The binder covers a patch on a CheW-like domain-containing protein from Verrucomicrobiota, where strands bearing leucine and isoleucine side chains lie beside loops that mix charged and nonpolar residues.

The target's sequence is: MKHRQFITFFIGDDLFGVDILLVREINRNFEVTPVDRAPSFVHGLLNLRGQIVTVINLALRLGLESKSPSSKTCSIIFKTNKDLSALQIEDFSQETSPDLVGLLVDKVGDVLIFDEEDIDHMPILSERIGSKFVNGVIKLNDRLLVTLNVSALFEFN

The starting design, a helical minibinder of 63 residues, is: SEEVERLIEAQAETVKRIFRRLGRRSGGFSPASAARVLKRLLEKDSRIPQTEETRERIEELFQ

Structure prediction before any mutation:
């Protein structure tokens, strides 16, 4: 039985997740250099210890309400496609981006573990969130966990 | 130094690549805008001297 581990995070009351294997680090310093005339969901560019990271506002990318930052606001920074391929993870086909990218989120939730069979890869979703950004949905006792298609989030054209 | 020059060039190439992915086909970003963004990003990089020579080099890389 395959187990999947997800880092979870919130936009408002909505719970999202990504496979923990995709995540490079969680960054609480979200000061960015803005990029004039970029798409509205682009939060900006971040120099993270000499590496340039493109950070997008997840709420805006998904068409949800974006709230003012709080002490819990952070960025989920992803491994690059090259980082992932270098790990040689068997039966793992998910991708991120050729460059370092991150998601600005309202707060981080728990790391959760599920069997692969618990993931509904063909969900009927509300019109609030575009289906191209969703890999699947997992039913929890009190809510849904929406798993995100990371590479789709960072396709800007 | 040679090391600093290599760092500036590598970061400029990264910014150019990012801007191509963010930009629209009709030329959404000017060279001046990209250079300004790189200057601000490198202000936070202790490996890069904040000199007029550095600023001029950045401008040249985006011409």
């Amino acid at each position: 039985m395959k187990h999947r581990q997800f880092i979870t995070f919130f936009i408002g009351d909505d719970l999202f997740g990504v496979d923990i294997l995709l995540v490079r680090e969680i960054n609480r310093n979200f000061e960015v250099t803005p990029v004039d005339r970029a798409p509205s969901f682009v939060h900006g560019l971040l120099n993270l210890r000499g590496q340039i990271v493109t950070v997008i506002n997840l709420a805006l990318r998904l068409g949800l309400e974006s709230k003012s930052p709080s002490s819990k606001t952070c960025s989920i920074i992803f491994k690059t496609n090259k980082d992932l391929s270098a790990l040689q993870i068997e039966d793992f086909s998910q991708e991120t981006s050729p460059d370092l990218v991150g998601l600005l989120v309202d707060k981080v939730g728990d790391v959760l573990i599920f069997d692969e069979e618990d993931i509904d890869h063909m969900p009927i979703l509300s019109e609030r969130i575009g289906s191209k950004f969703v890999n699947g949905v997992i039913k929890l006792n009190d809510r849904l966990l929406v798993t995100l298609n990371v590479s789709a989030l960072f396709e800007f054209n | 130094s040679e090391e600093v020059e290599r760092l500036i060039e590598a970061q400029a190439e990264t910014v150019k690549r990012i801007f191509r992915r963010l930009g629209r086909r009709s030329g959404g970003f000017s060279p001046a805008s990209a250079a300004r963004v790189l200057k601000r990003l490198l202000e936070k990089d202790s490996r890069i001297p904040q000199t007029e020579e550095t600023r001029e080099r950045i401008e040249e890389l985006f011409q």

All structures and outcomes here are computed predictions, untested by experiment.

At the start, the binder's first helix lays Ile18, Phe19 and Leu22 against target Leu45, Val35 and Phe156, respectively, while its Arg17 and Arg21 pair with target Asp99. Its second helix sets Leu41 on the strands. Each trial makes replacements in the template, the best design so far.

In trial 1, T14V+G23Q+G28E+V37N is expected to lower affinity for the target. Binder Val14 keeps threonine's contact with target Ile52, and Glu28 only grazes target Arg37. The new Gln23 and Asn37 hydrogen-bond to the target backbone at Asp36 and Pro34, respectively. These bonds may not repay the cost of taking polar groups out of water, though no single replacement can be blamed. The template stays.

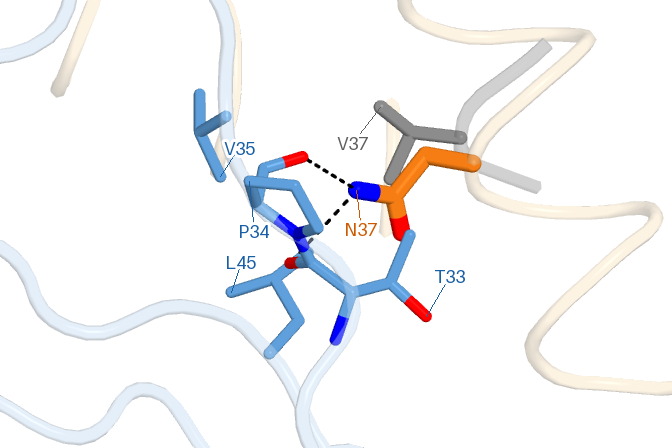
V37N near target Thr33, Pro34 and Leu45, with the old side chain gray, the new one orange and target residues blue. The close-ups each come from a single predicted structure, whose polar contacts are dashed; some don't hold up in repeat predictions, and the text doesn't count them.

Trial 2 modifies the binder through I18T+F19M+L22V+F29Y, and its predicted affinity falls sharply. The original residues make nonpolar contacts with target Leu45, Val35, Phe156 and Ala38. The variant cannot be placed reliably and is dropped; smaller or more polar side chains plausibly cover this surface too poorly.

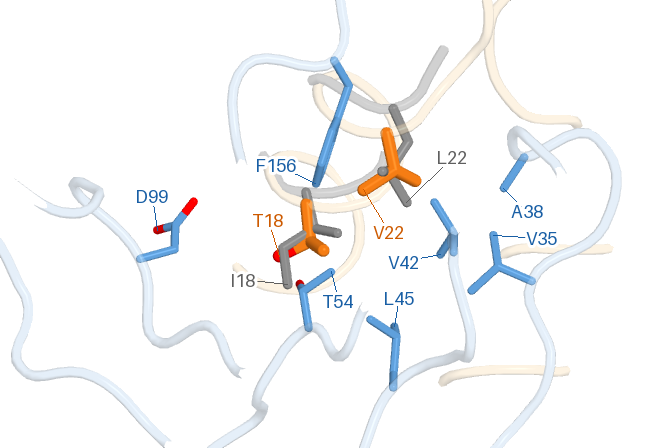
L22V and I18T with target Val42, Leu45 and Phe156.

When it comes to G28K, in trial 3, modelled binding stays about where it was. Like glycine, lysine in this binder loop only brushes target Arg37, so its charge has little to act on. The template keeps glycine.

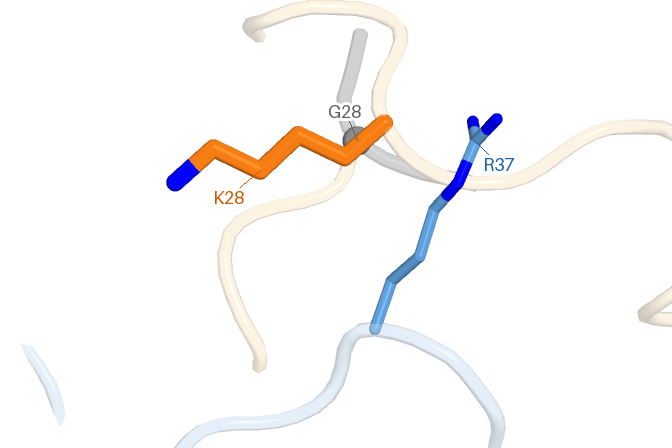
G28K beside target Arg37.

In trial 4, S33E is expected to raise affinity. Serine, on the second helix, has no lasting target contact, whereas the longer glutamate rests against target Asp36 and hydrogen-bonds to its backbone. Binder Arg36 also gains a bond to the backbone of target Pro34, while binder Leu41 leaves target Thr33. The gains apparently outweigh bringing negative charges together, and Glu33 enters the template.

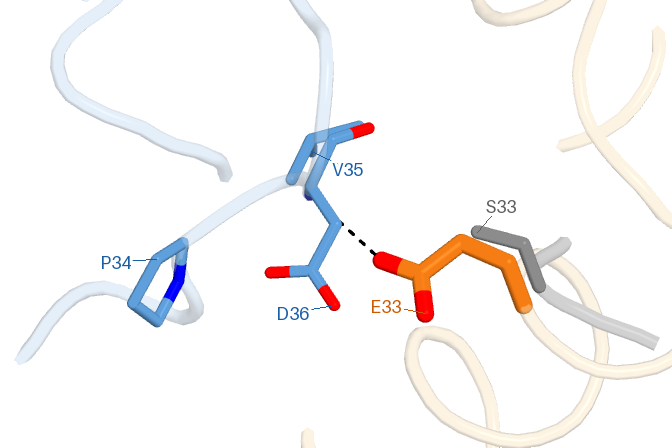
S33E beside target Pro34, Val35 and Asp36.

Trial 5 introduces L41V, and computed affinity drops steeply. Valine still touches target Leu45, Asn47 and Ile52, keeps the backbone's hydrogen bond to Asn47 and picks up Thr33, but misses target Leu46. Binder Arg36 also loses its bond to target Pro34. A shorter side chain that branches near the backbone probably fills the site less well and suits a helix less, so Leu41 remains.

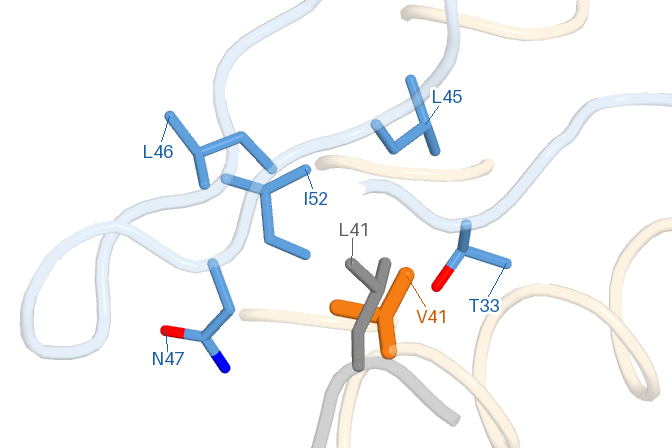
L41V among target Thr33, Leu45, Leu46, Asn47 and Ile52.

As for R24L, in trial 6, predicted binding hardly moves. Arginine has no steady partner, while leucine settles on target Arg37 and Ala38. However, binder Phe29 lets go of those residues and of target Val35. One loop contact seems simply to be traded for another, and the template is unchanged.

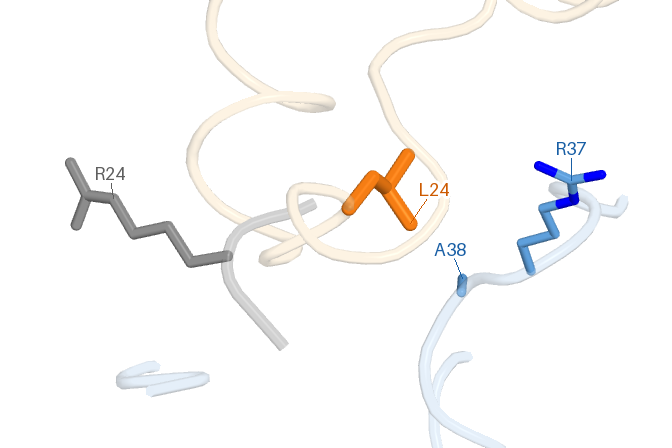
R24L near target Arg37 and Ala38, with the old binder laid onto the new pose.

In trial 7, R21M+V37L+L41D+K44I is expected to lower affinity greatly. No dependable bound structure emerges, and the set is discarded. It removes the charges with which binder Arg21 and Lys44 pair with target Asp99 and Glu31. It also puts a carboxylate where leucine meets the nonpolar strands, which is likely costly, though not tested alone.

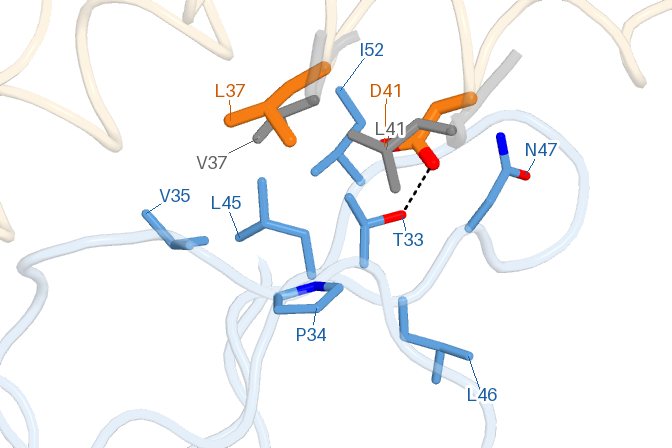
L41D and V37L with target Thr33, Leu45 and Ile52.

Trial 8 alters the first helix through R21Y, and modelled affinity falls. Tyrosine preserves a hydrogen bond to the backbone of target Phe154 and leans on target Phe156, but gives up the salt bridge to target Asp99. The charge appears to be worth more than the aromatic contact, and arginine stays.

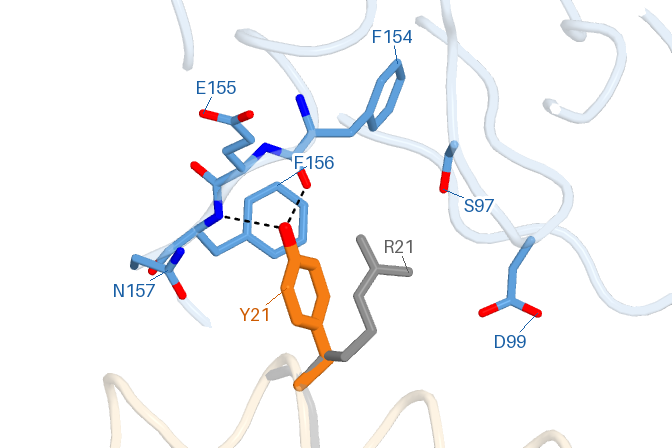
R21Y near target Asp99, Phe154 and Phe156.

With E33I, in trial 9, predicted binding gets worse. Isoleucine merely skims target Asp36 and Arg37, and its side chain cannot form glutamate's hydrogen bond. Binder Arg36 loses its bond to target Pro34, and binder Phe29 its contact with target Val35. This stretch of target backbone seems to prefer a polar partner, so Glu33 is kept.

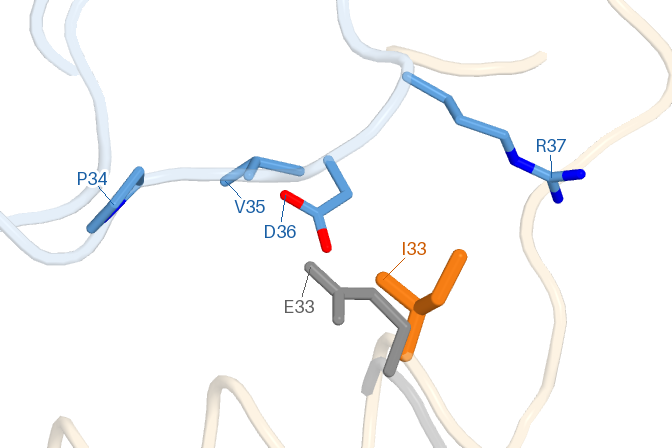
E33I beside target Asp36 and Arg37.

In trial 10, Q50T is expected to leave affinity essentially intact. Neither residue at this binder loop position engages the target steadily, and the replacement is not adopted.

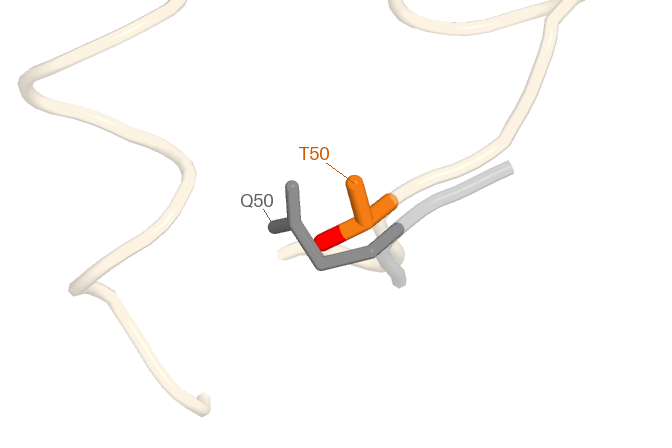
Q50T, with no target residue close enough to be drawn.

Trial 11 brings in Q11E+F19Y+G28A+E33D, and computed affinity plunges. In the template, Gln11 bonds to the backbone of target Gly50 and lies on Ile52, while Phe19 covers target Val35. Adding a charge and a hydroxyl there, and shortening binder Glu33, could each hurt, but the variant's placement is too uncertain to tell. None is retained.

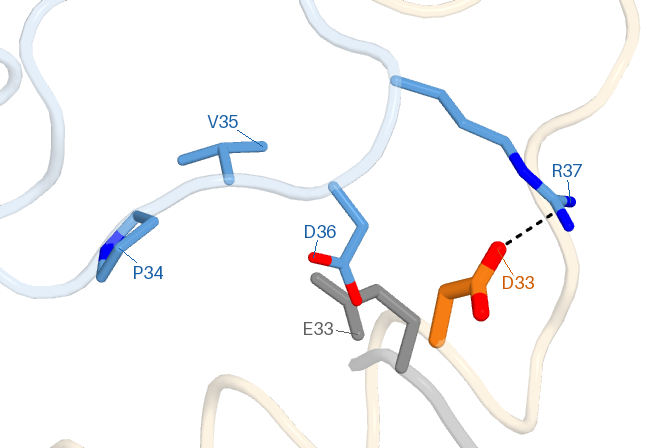
E33D beside the target loop from Pro34 to Arg37.

When it comes to R24L+S26G+S30D+E53A, in trial 12, modelled binding gets better. Binder Leu24 again takes over from Phe29 on target Arg37 and Ala38. This time binder Asp30, replacing an unengaged serine, forms a salt bridge with target Arg37, and the backbone of binder Arg25 hydrogen-bonds to that same arginine. Binder Gly26 scarcely meets the target, and Ala53 has no steady contact. Since R24L alone is neutral, the gain seems to need its companions, perhaps through charge pairing and a more pliable loop. All four join the template.

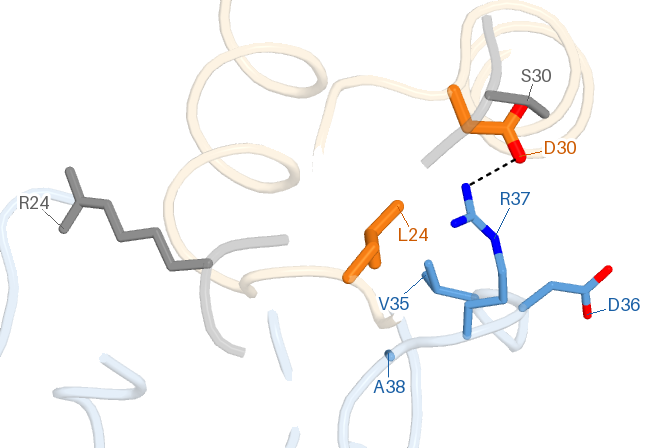
R24L and S30D near target Arg37 and Ala38, with the old binder laid onto the new pose.

In trial 13, F19W+L42Y+K44H+D45N is expected to lower affinity severely. Binder Trp19 reaches target Leu45 as well as Val35, but binder Ile18 and Thr14 lose target Leu45 and Ile52, suggesting that the larger ring crowds the first helix. Binder His44 exchanges lysine's salt bridge to target Glu31 for a hydrogen bond, while binder Tyr42 and Asn45 remain peripheral. Target Arg37 switches partners from binder Asp30 to Glu33. These effects cannot be separated, and the template stands.

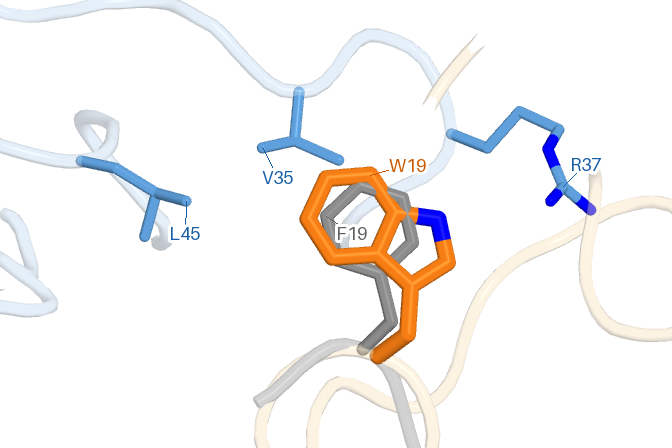
F19W among target Val35, Arg37 and Leu45.

Trial 14 modifies the binder through L7A+L42V+E43R+K44Q, and predicted affinity rises. Binder Gln44 gives up the salt bridge to target Glu31, instead bonding to the target backbone at Glu31 and Asn47 and resting against Asn47. Binder Gln11 also gains a hydrogen bond to target Asn47. An amide can both donate and accept hydrogen bonds, which may suit this site. The other replacements have little or no target contact, but could act through the binder's fold. The whole set is carried forward.

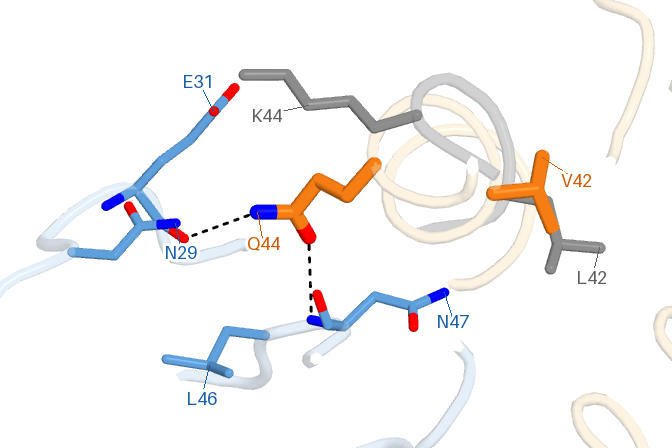
K44Q and L42V near target Glu31 and Asn47.

As for L22M+L24M+D30N+E33A, in trial 15, computed binding gets worse. Binder Met22 keeps leucine's contacts with target Val42 and Phe156, and Met24 stays on target Arg37 while shifting from Ala38 to Val35. Binder Asn30 and Ala33 lose the hold that the acidic residues have on target Arg37 and Asp36. A looser grip on this loop may explain the decline, and the template is kept.

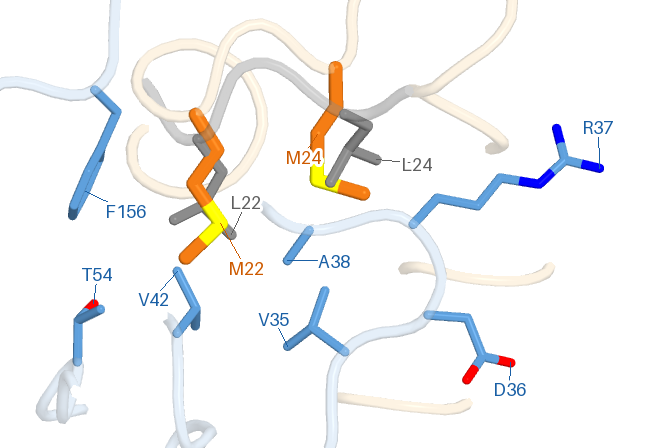
L22M and L24M with target Val35, Arg37, Val42 and Phe156.

In trial 16, R36M is expected to leave affinity about the same, and it is not taken up. Methionine loses arginine's bond to the backbone of target Pro34, and the binder's Asp30 salt bridge and Glu33 hydrogen bond also disappear. Meanwhile binder Gln11, Ile18 and Leu22 gain packing against target Gly50, Ile52 and Ala38, respectively, which may compensate.

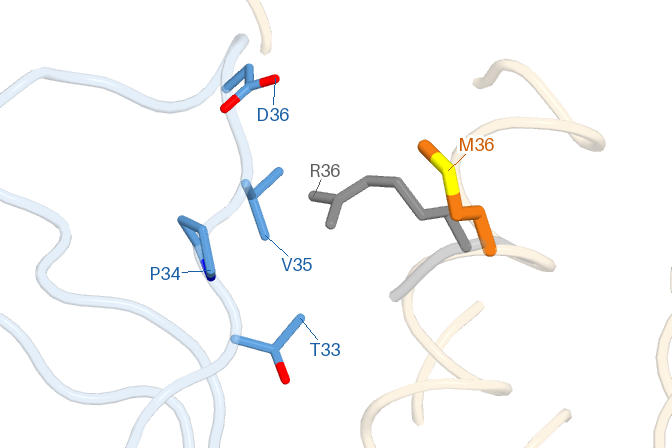
R36M beside the target loop from Thr33 to Asp36.

The best design overall comes from trial 14 and is predicted to bind far better than the start. It carries L7A+R24L+S26G+S30D+S33E+L42V+E43R+K44Q+E53A.

Its sequence is: SEEVERAIEAQAETVKRIFRRLGLRGGGFDPAEAARVLKRLVRQDSRIPQTEATRERIEELFQ

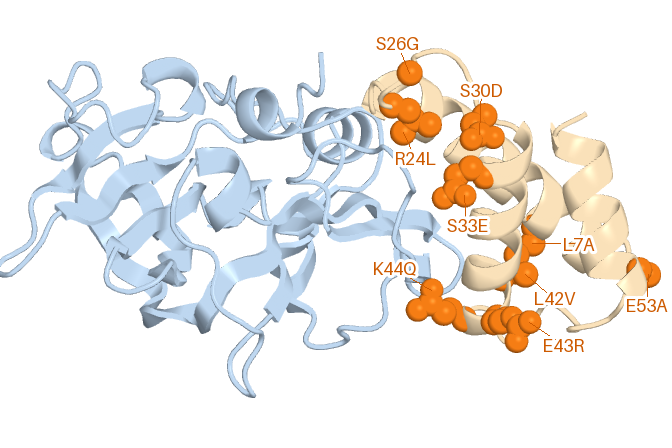
The final complex, with the target pale blue, the binder pale orange and side chains that differ from the start as orange spheres.

Against this target, the predictions favor a nonpolar center: binder Leu41 on the strands at target Leu45, Leu46 and Ile52, with binder Ile18, Phe19 and Leu22 on target Leu45, Val35 and Phe156. Around it, they favor binder Arg21 facing target Asp99 and binder Glu33 reaching the backbone of target Asp36. On the evidence of combined replacements, they also favor binder Leu24 and Asp30 around target Arg37, and binder Gln11 and Gln44 bonding at target Asn47. Binder positions 28, 36 and 50 tolerate the single replacements tried.

They disfavor shortening binder Leu41 to valine, trading the charge of Arg21 for a ring, or making Glu33 nonpolar. Combinations that shrink, enlarge or add polarity to the central side chains fare very poorly, and a new contact is worth having only when weighed against what it displaces.